User: Which surface of the target does this nanobody cover? The target is the cytoplasmic chaperone TorD from Enterobacterales, or possibly one domain of it.

Target sequence: MGKPMTTELSALKEAIALAGSQSELARRISKLTCTNVKQQQVWNWVNRSQKTPSKHVIAIESVTGVSRSKLRPDLYPS

Starting nanobody: QVQLVESGGGSVQPGESLRLSCQASGRLDSLYAIAWYRQAPGKQRELVARIGISGGTIYGDSAWGRFTISRDNTRNTVYLQMTSLNVEDTAVYYCNGLGYLSPNSPDLEEYWGRGTQVTVSS

Backbone model:
Amino acid sequence: MGKPMTTELSALKEAIALAGSQSELARRISKLTCTNVKQQQVWNWVNRSQKTPSKHVIAIESVTGVSRSKLRPDLYPS
Amino acid sequence: QVQLVESGGGSVQPGESLRLSCQASGRLDSLYAIAWYRQAPGKQRELVARIGISGGTIYGDSAWGRFTISRDNTRNTVYLQMTSLNVEDTAVYYCNGLGYLSPNSPDLEEYWGRGTQVTVSS
Repeated sequence: MGKPMTTELSALKEAIALAGSQSELARRISKLTCTNVKQQQVWNWVNRSQKTPSKHVIAIESVTGVSRSKLRPDLYPS
Repeated sequence: QVQLVESGGGSVQPGESLRLSCQASGRLDSLYAIAWYRQAPGKQRELVARIGISGGTIYGDSAWGRFTISRDNTRNTVYLQMTSLNVEDTAVYYCNGLGYLSPNSPDLEEYWGRGTQVTVSS
């Protein structure tokens, strides 16, 4: 039986859906932060880390509107 | 497993407003975002606006601050408020949903409504 989906993973999956795809989320983060985030990194966040990396939380909130407290409640309690 | 039904389309004159509605039904817990797309004759379908389950929004270039997406969770309905309409806004407007088949699935699934016609002409 798989493990229950966490609030953090659910928020990350919402951010991906808001962007439309993992590739588009990566593109929007890269544009905002002047970096080179790739689709593969977003895939790893979902499938391996199962949470948003702390360094990208604010950027993802900015490009999608998904709140930092939902993406990482351990870092940004509400 | 998700059905999307658009309404509110019609014919209007330039400068007028319309509000489109998209009613969602079925497995709503699987939906993570709902969007409006449009397709004008001879053009490719384009994103107008998208709204997430927690209220985040993304707008396409065609909205230009004239269109607002919103949702009413009590009615499972997403709205597109369109103002200052012009003839270039003439298109079929489609409701689109993005969700996941299961909590463990990494892959987004798309759902489409049948569309509602908006015609702007003098």

Expert: It covers a mostly helical patch running from S10 to G20 of the target, where charged K13 and E14 lie beside nonpolar I16, A17 and L18. The nanobody reaches it with its three binding loops, CDR1, CDR2 and CDR3. Numbering is sequential along each chain, with no antibody scheme. All structures here are computed, and every verdict on binding comes from assessing those models, not from measurement.

User: What happens with S to Y at position 54, L to H at 98 and S to A at 102?

Expert: This mutant is predicted to weaken binding sharply, so the start remains the running best. Binder S54 in CDR2 hydrogen-bonds to target E14 and touches K70. In CDR3, L98 rests on target A17 and G20, while S102 grazes K13. The mutant cannot be placed reliably. A bulky ring at 54 or a polar one at 98 could be responsible.

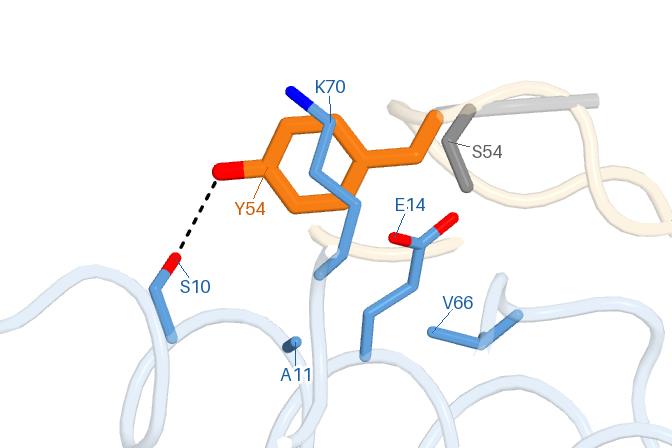
S to Y at position 54 near target E14 and K70, with the old side chain gray, the new one orange and target residues blue. Here and below, any dashes link polar atoms that lie close in one sampled model; the text goes by what most predictions agree on, which may be fewer bonds.

User: How about G to L at position 52, G to D at 56 and I to M at 58, all in CDR2?

Expert: A much weaker binder is expected. Both glycines skim target L18, and binder I58 leans on target L18 and R28. With the swaps, no dependable arrangement emerges. Crowding or a charge beside L18 might explain it, but no swap can be singled out.

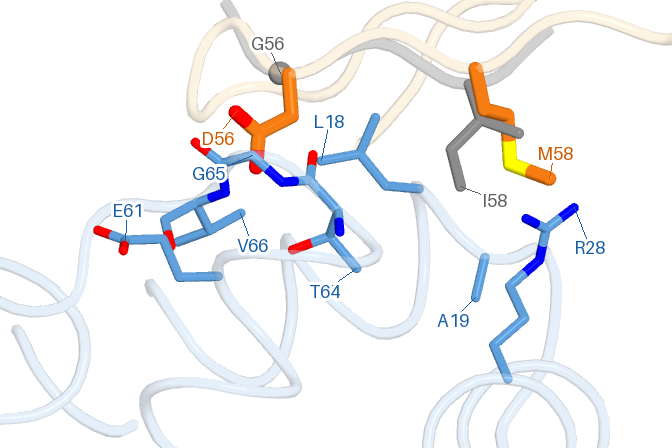
I to M at 58 and G to D at 56, laid onto the earlier pose near target L18, R28 and T64.

User: And R to F at position 50 alone?

Expert: That is predicted to impair binding severely. Binder R50 in CDR2 lies against target L18 and hydrogen-bonds to its backbone. Phenylalanine is rigid and its ring cannot donate that bond, which may be why the modelled complex becomes uncertain.

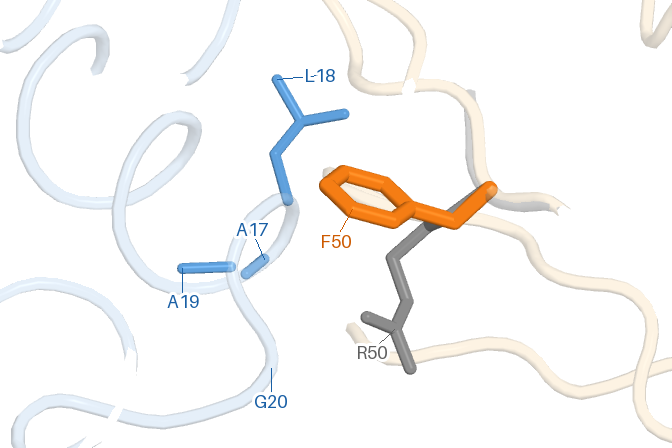
R to F at 50, laid onto the earlier pose near target A17 and L18.

User: What does A to L at position 33 do?

Expert: The swap is predicted to weaken binding greatly. Binder A33 in CDR1 meets target A17, methyl against methyl, whereas the leucine mutant finds no convincing fit. The gap probably has little room for a longer side chain.

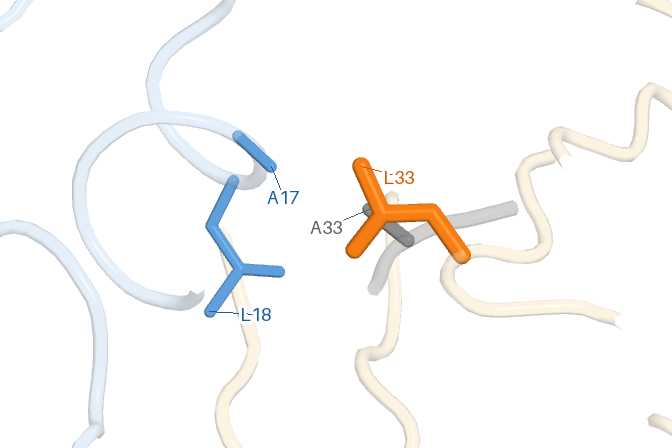
A to L at 33 beside target A17 and L18.

User: What about I to V at position 58 with Y to F at 100?

Expert: The pair is predicted to strengthen binding, and this mutant becomes the running best. Binder V58 keeps target L18 but lets go of R28. In CDR3, F100 still lies against target K13, without tyrosine's hydrogen bond to its backbone. Binder S102 replaces S105 in bonding to K13, and P106 gains a backbone hydrogen bond to target Q22 and contact with W43. CDR3 may be settling better, though neither swap can take sole credit.

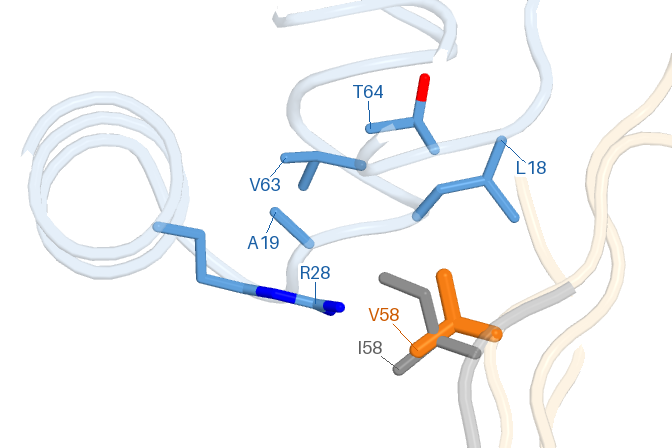
I to V at 58 near target L18, R28 and T64.

User: From there, what about F to R at position 100?

Expert: Expect a far weaker binder. The binder's ring rests against target K13, and with arginine the model loses any trustworthy placement. A positive charge beside that lysine is plausibly a poor substitute for an uncharged aromatic face.

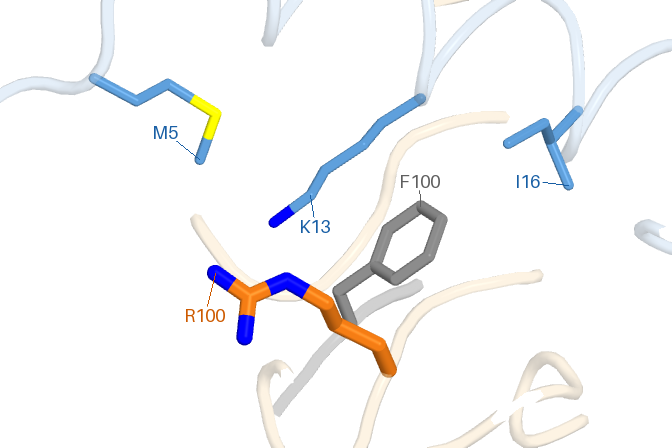
F to R at 100 near target M5, K13 and I16.

User: And Y to P at position 32?

Expert: It is predicted to impair binding heavily. Binder Y32 in CDR1 spans target S10, K13 and E14, while proline reaches only A17. Binder L98 also leaves target G20, and the backbone bonds from S102 to K13 and P106 to Q22 disappear. Losing the broad ring, perhaps along with a change in loop shape, seems to unsettle CDR3 too.

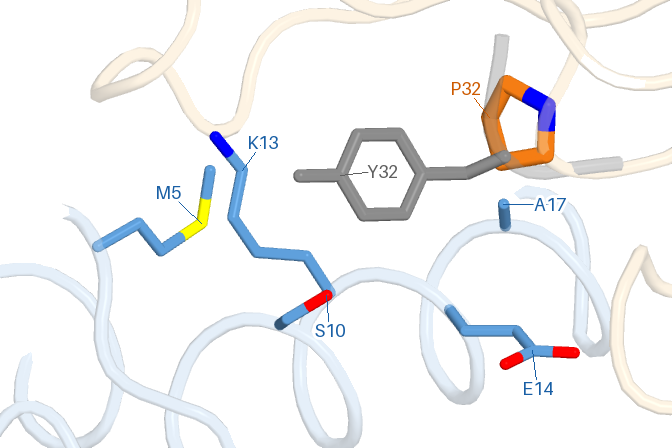
Y to P at 32 near target S10, K13, E14 and A17.

User: How does L to Y at position 98 fare?

Expert: This mutant is expected to be a much weaker binder. Binder L98 fits against the small target residues A17 and G20, and tyrosine yields no credible complex. Like the earlier histidine, it puts a rigid, more polar ring where an aliphatic chain appears to fit.

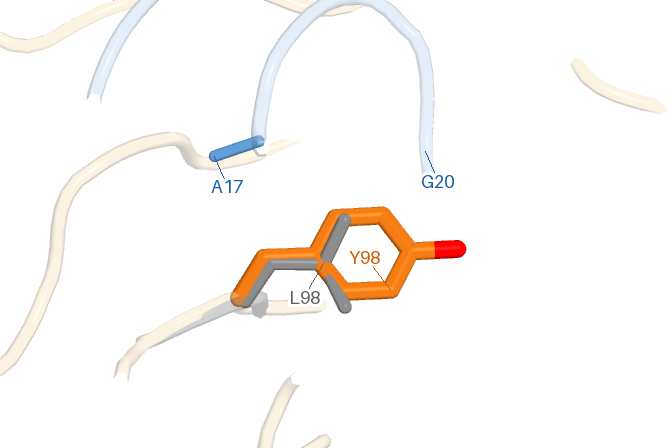
L to Y at 98 beside target A17 and G20.

User: What if R to F at position 50 comes with G to R at 52?

Expert: Together they are predicted to weaken binding drastically. The hydrogen bond from binder R50 to target L18 is forfeited, and a long side chain replaces a glycine that just brushes target E14 and L18. The placement is again unreliable, so a nearby arginine does not appear to stand in for R50.

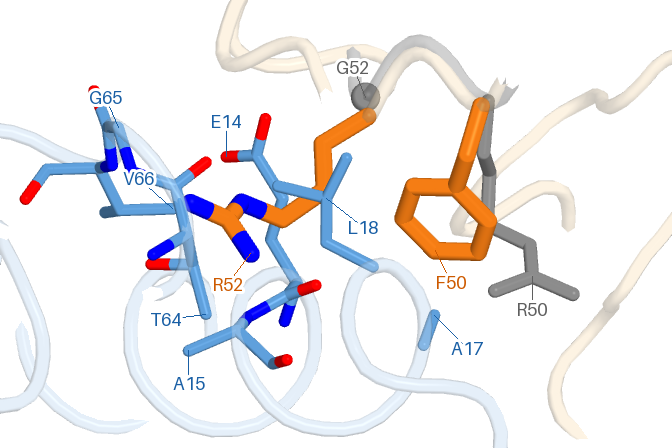
R to F at 50 and G to R at 52, laid onto the earlier pose near target E14 and L18.

User: And R to I at position 50 with T to W at 57?

Expert: The prediction is for greatly impaired binding. Binder I50 still touches target L18 but lacks the hydrogen bond. Position 57 goes from grazing target L18 and T64 to a backbone-to-backbone bond with T64. Meanwhile binder V58 loses L18, L98 loses G20 and S102 loses its bond to K13. The new bond apparently cannot offset these losses.

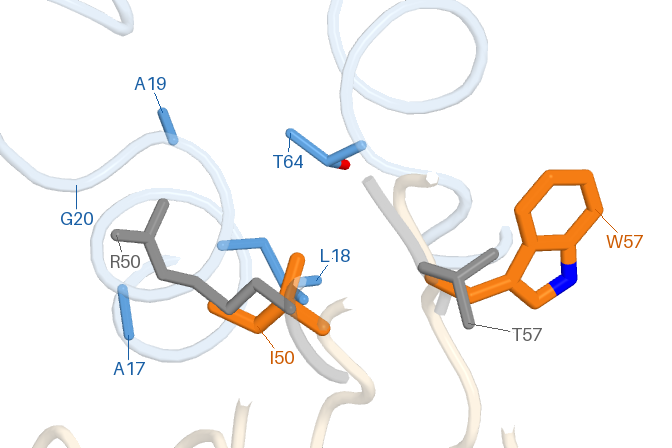
R to I at 50 and T to W at 57 near target L18 and T64.

User: What comes of I to R at position 51, S to T at 54 and G to L at 56?

Expert: This mutant is expected to be a stronger binder and takes over as the running best. Binder L56 lies against target L18, G65 and V66, where glycine made only glancing contact. T54 keeps serine's hydrogen bonds to target E14 and adds close contact with it, while R51, like isoleucine, hardly meets L18. In CDR3, D107 gains a hydrogen bond to target W43 and L108 leaves A17. Filling the space at 56 is a plausible contribution, but it is not isolated.

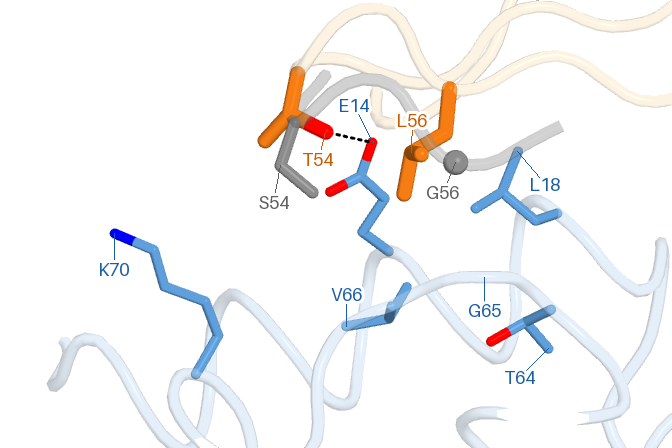
G to L at 56 and S to T at 54 near target E14, L18, G65 and V66.

User: How about Y to E at position 32, P to L at 106 and L to Y at 108?

Expert: These swaps are predicted to impair binding substantially. Binder E32 has no lasting target contact, possibly because target E14 repels it. L106 touches target K13 and V46, giving up proline's Q22, W43 and N47. Y108 trades target I16 and S21 for a hydrogen bond to the G20 backbone. The nanobody shifts, gaining a salt bridge from its D61 to target K31 but losing the backbone bonds from positions 53 and 54 to E14.

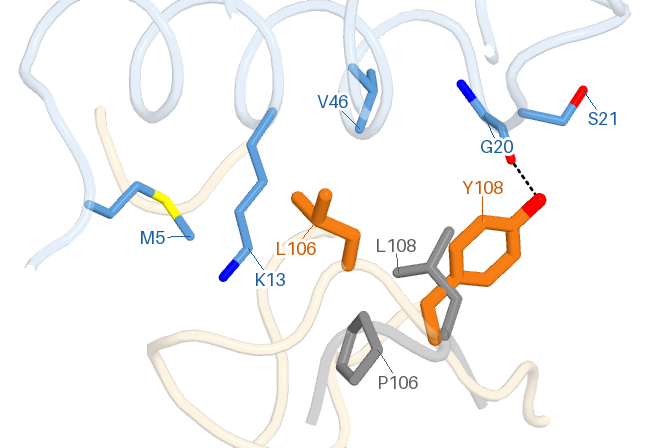
P to L at 106 and L to Y at 108 near target K13, G20 and V46, with the old binder laid onto the new pose.

User: What about Y to W at position 32?

Expert: Tryptophan is predicted to improve binding, making this the running best. Binder W32 keeps target S10, K13 and E14 and also reaches M5, although binder L108 loses target I16. The larger ring probably helps by covering more surface, including the nonpolar methionine.

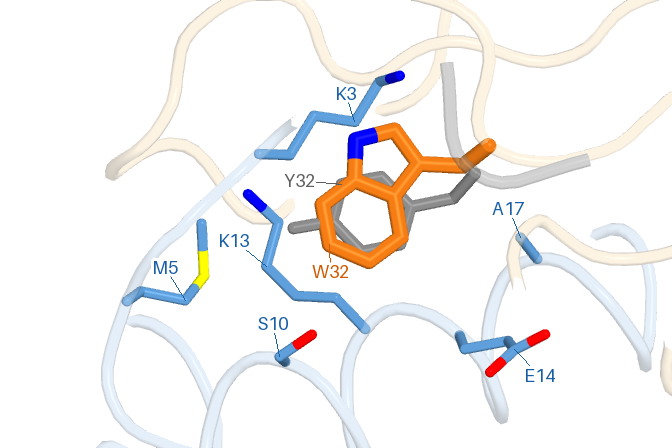
Y to W at 32 near target M5, S10, K13 and E14.

User: And T to S at position 54 with P to E at 103?

Expert: Predicted binding is about the same, so the running best stands. Binder S54 retains the hydrogen bonds to target E14. In CDR3, E103 keeps proline's backbone bond to target K13 and adds contact with M5. A backbone bond needs no particular side chain, which may explain the tolerance.

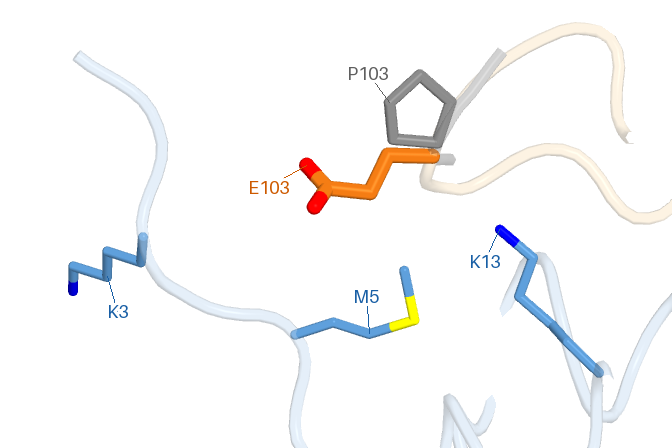
P to E at 103 near target K3, M5 and K13.

User: What do I to V at position 34 and L to A at 56 do?

Expert: They are expected to leave binding essentially unchanged, and neither is kept. Binder position 34 in CDR1 has no stable target contact either way. A56 holds target G65 and V66 but loses L18. CDR3 gains contacts with target Q22 and I16 while losing G20. Leucine's full length seems dispensable, at least in this pairing.

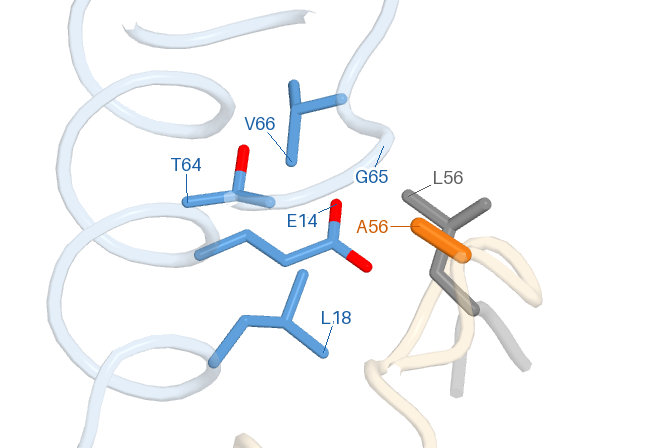
L to A at 56 near target L18, G65 and V66.

User: How about L to R at position 31, R to L at 50 and F to L at 100?

Expert: A far weaker binder is predicted, with no reliable docking arrangement. Binder L31 has no regular target contact, but the other swaps remove R50's hydrogen bond to target L18 and F100's ring from target K13 and I16. The outcome fits the other replacements of R50, though the blame may be shared.

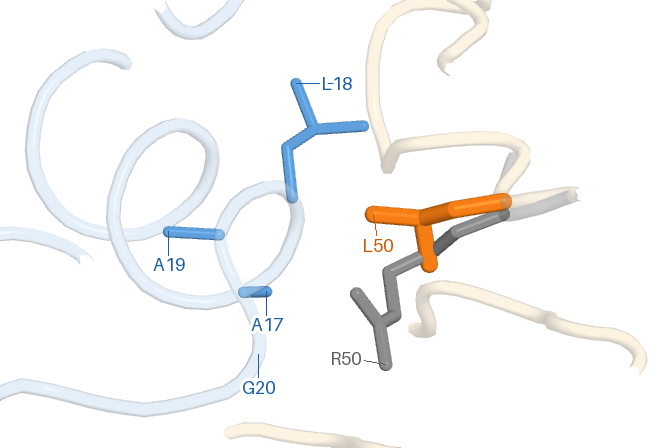
R to L at 50, laid onto the earlier pose near target A17 and L18.

User: And T to S at position 54 by itself?

Expert: Binding is predicted to hold steady, so T54 stays. Binder serine preserves the backbone and side-chain hydrogen bonds to target E14, losing only threonine's extra packing. This suggests the methyl adds little.

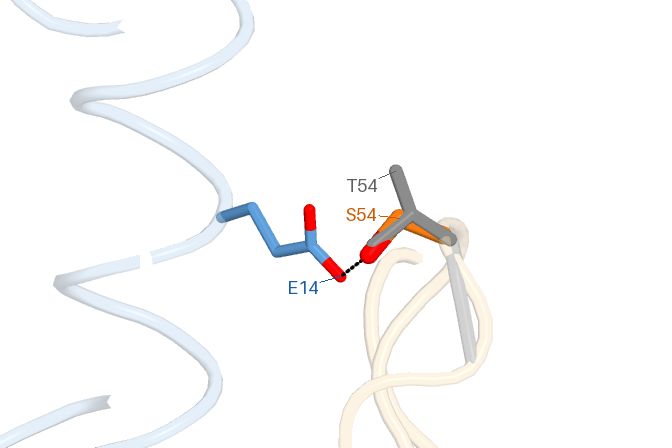
T to S at 54 beside target E14.

User: Which design is best overall, and what does this target want?

Expert: The best carries W32, R51, T54, L56, V58 and F100. It is predicted to bind far more strongly than the start, with a confidently modelled interface.

Final nanobody: QVQLVESGGGSVQPGESLRLSCQASGRLDSLWAIAWYRQAPGKQRELVARRGITGLTVYGDSAWGRFTISRDNTRNTVYLQMTSLNVEDTAVYYCNGLGFLSPNSPDLEEYWGRGTQVTVSS

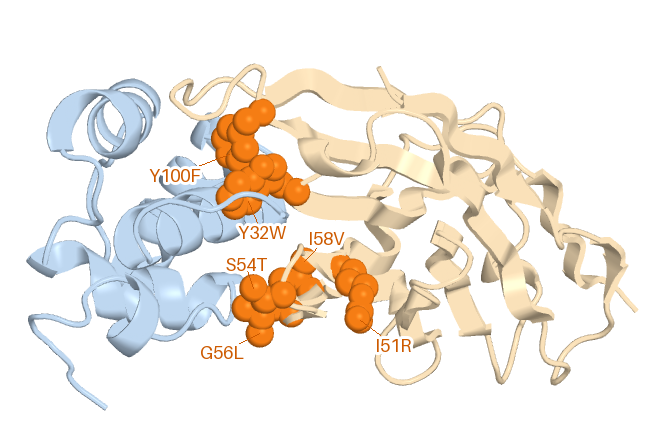
The whole final complex, target pale blue and binder pale orange, with side chains that differ from the start as orange spheres.

The predictions favor a large aromatic at binder position 32, with tryptophan best among those tried, spanning target M5, S10, K13 and E14. They favor small A33 against target A17, aliphatic L98 over A17 and G20, and an uncharged ring at 100 against K13 and I16. The best design also has backbone bonds from binder P103 to target K13 and from P106 to Q22, with P106 resting on W43 and V46.

In CDR2, they favor R50 bonding to the backbone of target L18, and serine or threonine at 54 joining I53 in holding target E14. Leucine or alanine at 56 suits target G65 and V66, though its individual benefit is unproven.

Single swaps argue against proline at 32, leucine at 33, phenylalanine at 50, tyrosine at 98 and arginine at 100. Glutamate at 32, other replacements of R50 and bulky residues at 52 or 54 also look unfavorable, but that evidence comes only from combined swaps.